# Antibody Fv edits against a PucR C-terminal helix-turn-helix domain-containing protein

The target was a PucR C-terminal helix-turn-helix domain-containing protein from Eubacteriales, or possibly one domain of it.

Target sequence: MLKSIEGRSDLIAKEIQVLAAHDKEKGTQYCETLYHYLTCCRSLVKTCDALFTHRNTVLYRIRRMQDDFRIPLDDPAVHADLLLGVSLLLFEEKGPDFFLSAVNKTTS

Starting Fv, numbered sequentially along each chain: VH: EVKLEESGAELVRPGASVTLSCAASGYTFTKFLMHWVKQPPVGGLEWIGTLSPSRGAAAYNQNFKGRATLTADKSSSTAYMELRSLTSEDSAVYYCTRGAQFDKEGSEDENREYWGQGTSVTVSS VL: DIQMTQSPSSLSASLGGKVTITCQSSQDENIPVGWYQHKPGKGPRLLIHYISTLQPDIPSRFSGSGSGRDYSFSISNLEPEDTATYYCLQYDNQPLTFGAGTKLELK

All structures and effects described here were computed, and none was measured by experiment.

## CDR-H2, CDR-L3 and CDR-H3

Heavy-chain Ser52Gly with light-chain Leu96Thr was predicted to be strongly unfavorable relative to the starting design, which served as the first template. Ser52, in CDR-H2, had hydrogen-bonded to target Asp49 and packed against target Phe52, while Leu96, in CDR-L3, only grazed target His54. The candidate could not be placed reliably on the target. Glycine's lack of a hydroxyl may have contributed, but the edits were not tested separately.

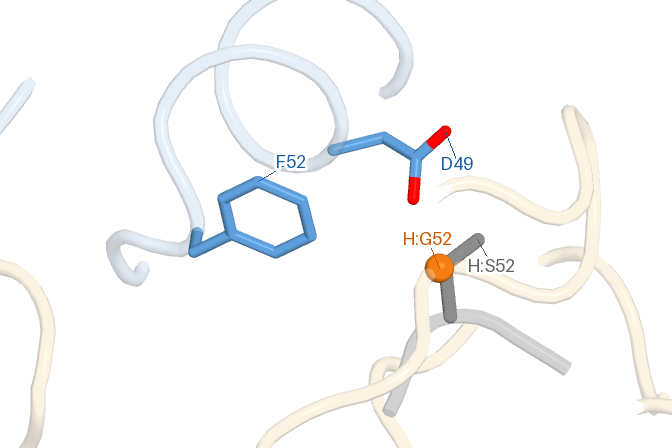
Heavy-chain Ser52Gly beside target Asp49 and Phe52, with the old side chain in gray, the new in orange and target residues in blue. Throughout, dashed lines are the polar contacts of just the one model drawn; the text follows the consensus of the predictions, so the two can differ.

The predicted outcome of heavy-chain Phe102Val/Asp103Val, in CDR-H3, was no real change in binding. Val102 rested against target Asn56, as the phenylalanine had. Val103 gave up a salt bridge to target Arg55 and merely brushed target Leu44 and Leu59, while heavy-chain Gln101 came to lie against that arginine. The salt bridge therefore seemed dispensable in this setting. The template was kept.

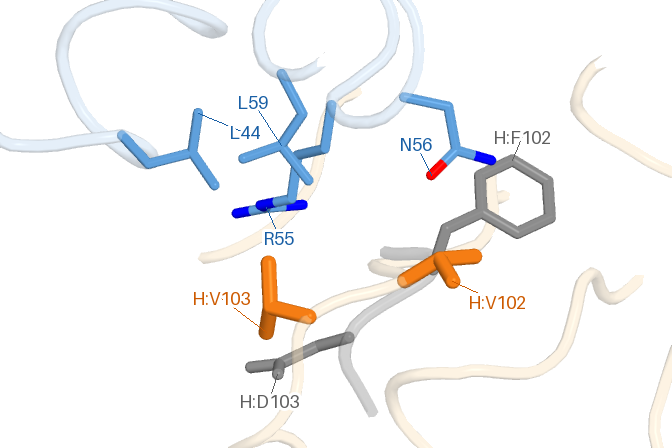
Heavy-chain Phe102Val/Asp103Val with target Leu44, Arg55, Asn56 and Leu59.

## The surface around target Phe52 and the light-chain loops

Heavy-chain Leu33Gln/Ser52Tyr with light-chain Glu29Trp/Asn30Met made the Fv a much looser binder in the model, with no dependable pose. Leu33, in CDR-H1, had covered target Phe52 and Thr53. In CDR-L1, Glu29 had formed a hydrogen bond to target His22 and a salt bridge to target Arg64, and the Asn30 backbone had bonded to target Tyr60. Tryptophan cannot supply that charge, and tyrosine may have crowded the site of Ser52, but no single edit could be blamed.

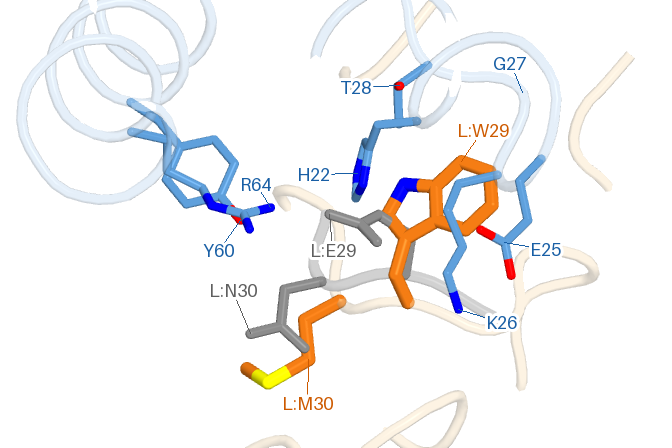
Light-chain Glu29Trp/Asn30Met laid onto the earlier design's pose, near target His22, Tyr60 and Arg64.

For heavy-chain Arg55Met/Phe102Leu, the predicted effect was highly unfavorable. Arg55, in CDR-H2, had made a salt bridge with target Asp49, hydrogen-bonded to its backbone and leaned on target Phe52, despite the like charge of target Lys105 nearby. The candidate's placement was uncertain. Since position 102 had accepted valine in an earlier pair, removal of the charged guanidinium group was the likelier cause.

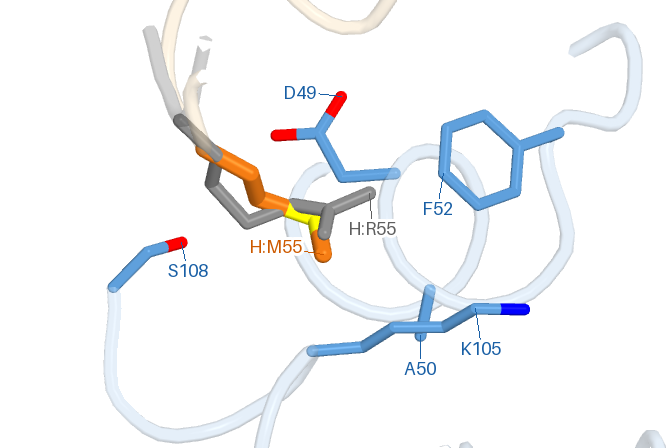
Heavy-chain Arg55Met near target Asp49, Phe52 and Lys105.

The computed outcome of heavy-chain Thr50Lys with light-chain Asn30Ile/Asp92Glu/Gln94Asn was a large loss of binding. Thr50, in CDR-H2, had sat against target Phe52. In CDR-L3, Asp92 had held target Arg61 by a salt bridge and a backbone hydrogen bond, and Gln94 had bonded to the backbone of target Leu51 and Phe52. No trustworthy complex emerged. A long, charged lysine might fit poorly beside the ring, and the shorter asparagine might not reach the target backbone.

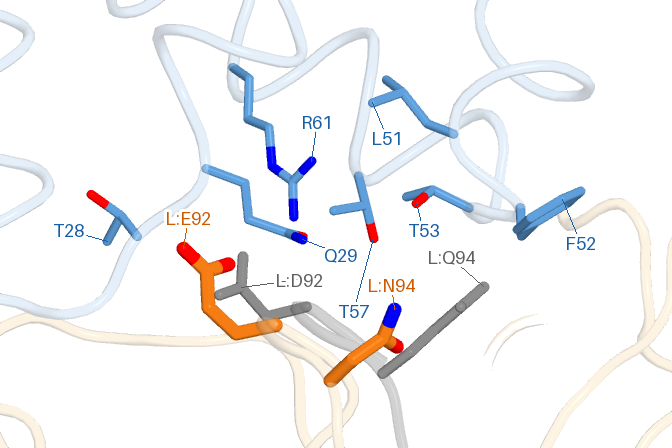
Light-chain Asp92Glu/Gln94Asn with target Leu51, Phe52 and Arg61.

Heavy-chain Arg55Asn with light-chain Tyr91Ser was predicted to loosen binding greatly, and left the pose unresolved. Asparagine lacks the reach and charge with which Arg55 had engaged target Asp49. Tyr91, in CDR-L3, had packed on target His54 and bonded through its backbone to target Thr57. Serine could in principle keep that bond but offers little packing surface, so either edit may have been costly.

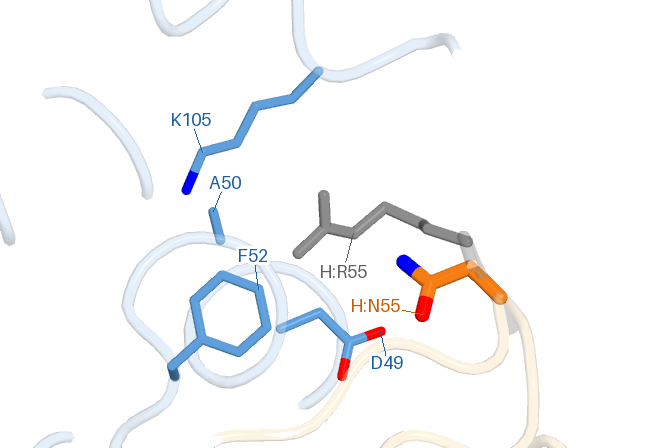
Heavy-chain Arg55Asn near target Asp49 and Phe52.

## The light chain along target Asn56 to Arg64

Light-chain Asn30Leu/Asp92Ala was predicted to be strongly favorable. Both positions kept their backbone hydrogen bonds, Leu30 to target Tyr60 and Ala92 to target Arg61, although the salt bridge to Arg61 disappeared. Elsewhere in the light chain, Glu29 traded its bond to target His22 for packing on target Arg64, Pro32 settled against target Tyr60, and Tyr91 gained a hydrogen bond to target Asn56. The less polar side chains may have let these loops seat more closely, though their separate contributions were unknown. This candidate became the template.

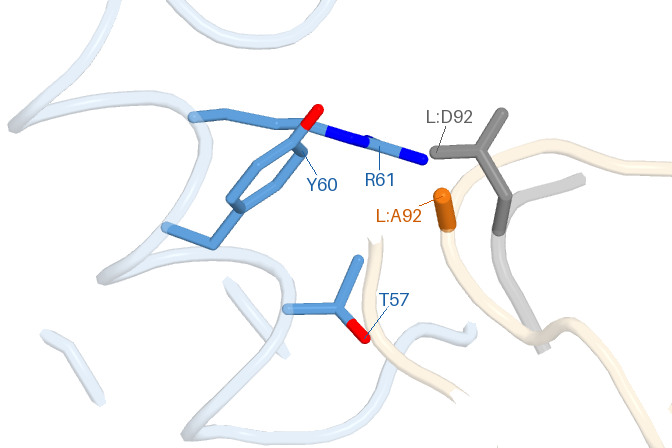
Light-chain Asp92Ala with target Thr57, Tyr60 and Arg61.

The modelled outcome of heavy-chain Leu33Phe with light-chain Pro32Ile was a loss of binding. Phe33 kept the leucine's contacts and also reached target Asp49, whereas Ile32 lay on target Thr57 instead of Tyr60. Light-chain Leu30 and Tyr50 also lost their hold on target Tyr60, and light-chain Glu29 shifted toward target His22, Thr28 and Tyr30. The rigid proline may have helped shape CDR-L1 around Tyr60, although an effect of the bulkier Phe33 was not excluded.

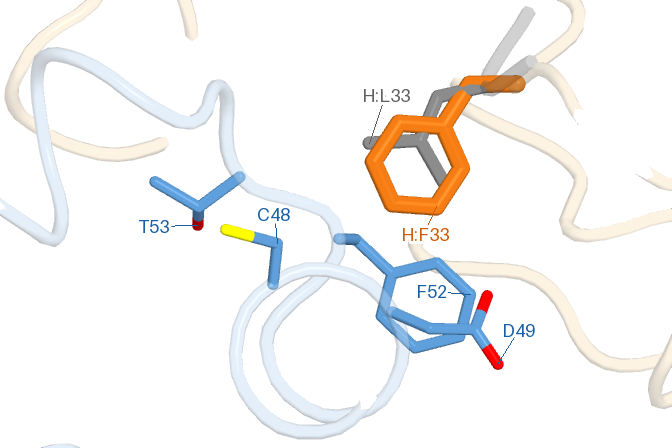
Heavy-chain Leu33Phe beside target Cys48, Asp49, Phe52 and Thr53.

Light-chain Tyr50Phe/Tyr91Ile made the Fv a looser binder than the template in the prediction. Phe50, in CDR-L2, preserved the packing on target Asn56 and Tyr60. Ile91 still engaged target His54 and Thr57 but lost both packing and hydrogen bonding to target Asn56. Light-chain Gln94 lost its bonds to target Gln29 and Leu51, while heavy-chain contacts with target His54 and Arg55 rearranged. These changes pointed tentatively to the loss of the Tyr91 side chain.

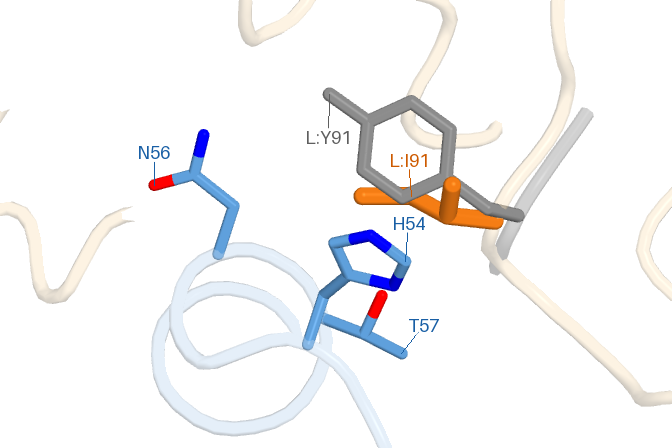
Light-chain Tyr91Ile with target His54, Asn56 and Thr57.

## Heavy-chain loops facing target Asp49 to Arg55

For heavy-chain Arg55Asn/Ala57Val/Gln101Glu with light-chain Leu30Phe, the computed effect was very unfavorable, and no reliable pose was found. Ala57 had packed on target Phe52, Gln101 had only skimmed target Arg55, and Leu30 had bonded to target Tyr60 through its backbone. Asparagine again removed the heavy chain's charge pairing with target Asp49, a plausible cause, though the accompanying edits prevented a firm assignment.

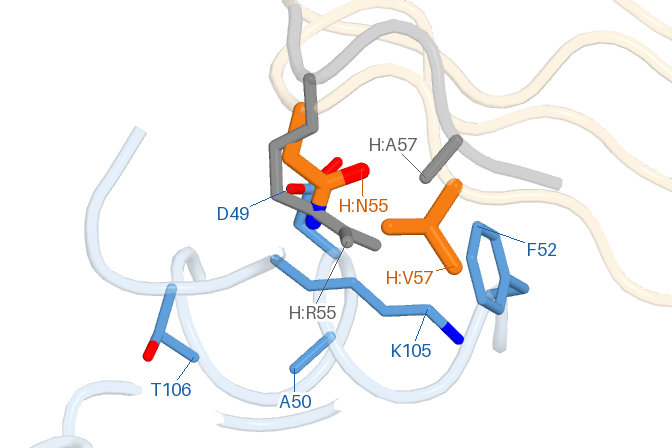
Heavy-chain Arg55Asn/Ala57Val laid onto the earlier design's pose, near target Asp49, Phe52 and Lys105.

The predicted outcome of heavy-chain Gly99Ile/Gln101Arg/Phe102Tyr/Lys104Glu, all in CDR-H3, was a gain in binding. Ile99 packed on target His54, which the glycine had hardly reached, and Tyr102 stayed on His54 while leaving target Asn56. Arg101 made only glancing contact with target Val45 and Arg55, and position 104 had no persistent contact before or after. Light-chain Asn93 gained a bond to the backbone of target Gly27, while some contacts with target Arg55, Asn56 and Tyr60 lapsed. Fuller enclosure of His54 was a reasonable explanation, but no edit was isolated. This candidate was carried forward as the template.

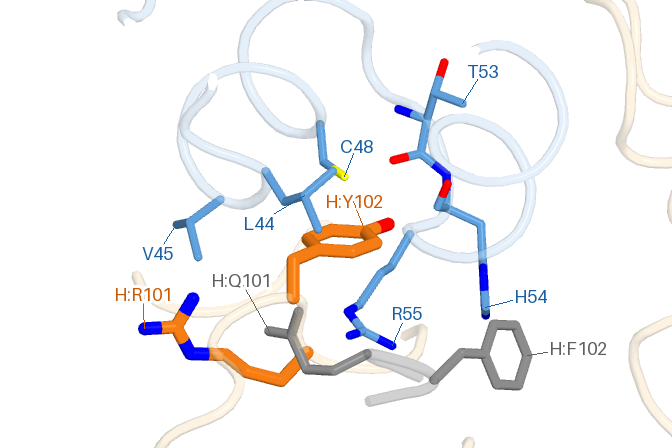
Heavy-chain Gln101Arg/Phe102Tyr near target Val45, His54 and Arg55, with the old binder laid onto the new pose.

## Heavy- and light-chain contacts around target Phe52 and His54

Heavy-chain Thr50Ser with light-chain Tyr91Arg was predicted to make the Fv a far looser binder. Ser50 still lay against target Phe52. Arg91, however, scarcely met target Thr53 and His54, and lacked the tyrosine's packing on His54 and backbone bond to target Thr57. Together with the serine and isoleucine candidates, this suggested that position 91 suited an aromatic ring.

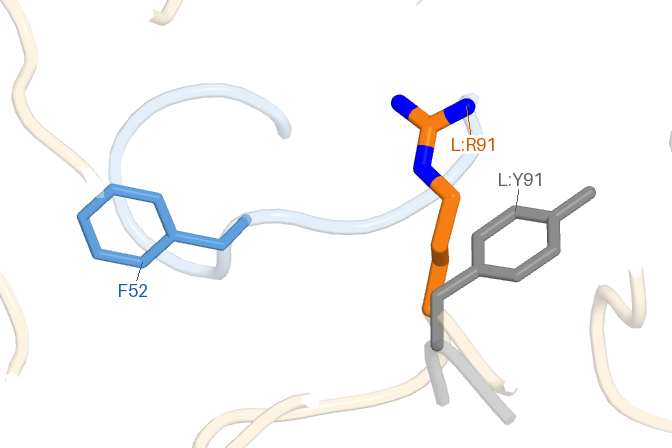
Light-chain Tyr91Arg and target Phe52, with the old binder laid onto the new pose.

Heavy-chain Leu33Arg/Arg55Lys was strongly unfavorable in the model. Arg33 packed on target Cys48 and Phe52, formed a salt bridge with target Asp49 and bonded to the backbone of target Thr53, and heavy-chain Asp103 paired with target Arg55. Lys55, though, kept only its packing on Asp49, and heavy-chain Ser52 lost its hydrogen bond to that residue. Positive charge alone apparently could not reproduce the arginine's network, and Arg33 may have competed for the same carboxylate.

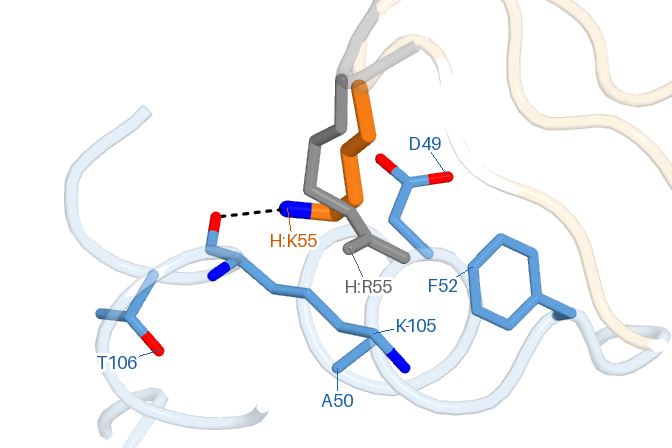
Heavy-chain Arg55Lys near target Asp49, Phe52 and Lys105.

The computed outcome of heavy-chain Leu33Arg with light-chain Tyr50Phe was a loss of binding. Arg33 again paired with target Asp49 and bonded to the backbone of target Thr53, while Phe50 packed on target Asn56 instead of Tyr60. Salt bridges also appeared from heavy-chain Asp103 to target Arg55 and from light-chain Asp28 to target Lys26, and light-chain Leu30 regained its backbone bond to Tyr60. The contacts did not readily explain the decline, which was smaller than when Leu33Arg accompanied Arg55Lys.

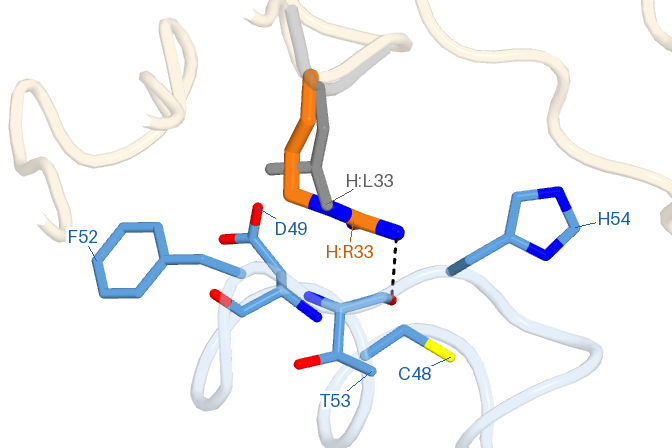
Heavy-chain Leu33Arg with target Cys48, Asp49, Phe52 and Thr53.

Heavy-chain Arg55Tyr/Tyr102Ser was expected to give a looser binder than the template. Tyr55 lay against target Asp49 and Lys105 but lacked the arginine's salt bridge, hydrogen bond and packing on target Phe52. Ser102 left target His54 and only grazed target Arg55. Both edits removed contacts, so both may have contributed.

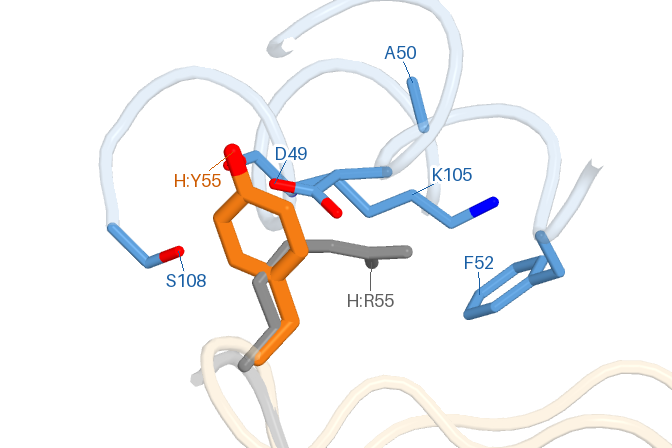
Heavy-chain Arg55Tyr near target Asp49, Phe52 and Lys105.

For heavy-chain Thr50Tyr with light-chain Gln27Thr/Leu30Phe/His49Leu, the prediction was highly unfavorable, with no credible placement on the target. Gln27 and Leu30 had been only lightly in touch with target Lys26 and Tyr60, respectively. The framework residue His49 had hydrogen-bonded to target Asn56, which a leucine side chain cannot do. Tyrosine may also have been too large for the place of Thr50 beside target Phe52.

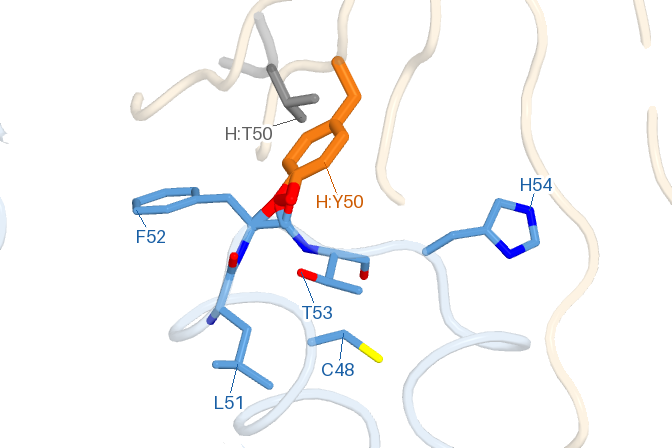
Heavy-chain Thr50Tyr beside target Leu51, Phe52 and His54.

## The whole interface

The best design carried light-chain Asn30Leu/Asp92Ala and heavy-chain Gly99Ile/Gln101Arg/Phe102Tyr/Lys104Glu. It was predicted to bind far better than the starting Fv, with moderate confidence in the modelled interface.

Final sequence: VH: EVKLEESGAELVRPGASVTLSCAASGYTFTKFLMHWVKQPPVGGLEWIGTLSPSRGAAAYNQNFKGRATLTADKSSSTAYMELRSLTSEDSAVYYCTRIARYDEEGSEDENREYWGQGTSVTVSS VL: DIQMTQSPSSLSASLGGKVTITCQSSQDELIPVGWYQHKPGKGPRLLIHYISTLQPDIPSRFSGSGSGRDYSFSISNLEPEDTATYYCLQYANQPLTFGAGTKLELK

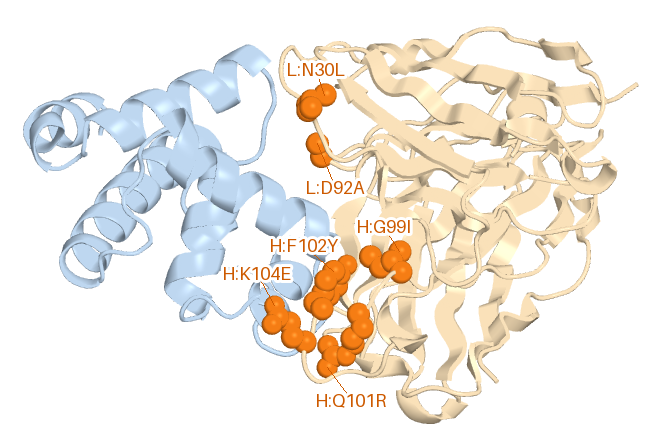
The final complex, with the target in pale blue, the binder in pale orange and side chains that differ from the start as orange spheres.

The predictions favored enclosing target Phe52 with heavy-chain Leu33 and small side chains at heavy-chain positions 50, 52, 57 and 59, while Ser52 and Arg55 of the same chain bonded to target Asp49. Around target His54, they favored hydrophobic or aromatic bulk from heavy-chain Ile99 and Tyr102 and light-chain Tyr91. The light chain completed the interface with Pro32 and Tyr50 on target Tyr60, an acidic Glu29 at target Arg64, and polar His49 and Gln94 bonding to target Asn56 and the target backbone at Leu51 and Phe52. Light-chain positions 30 and 92 did well as a nonpolar pair.

Because edits were always combined, the changes to avoid were inferred from recurring patterns. The predictions disfavored every candidate that replaced heavy-chain Leu33 or Arg55 or light-chain Tyr91, or that put a large side chain at heavy-chain position 50 or 52. Salt bridges to target Arg55 and Arg61 appeared optional, and adding charge pairs did not by itself improve predicted binding.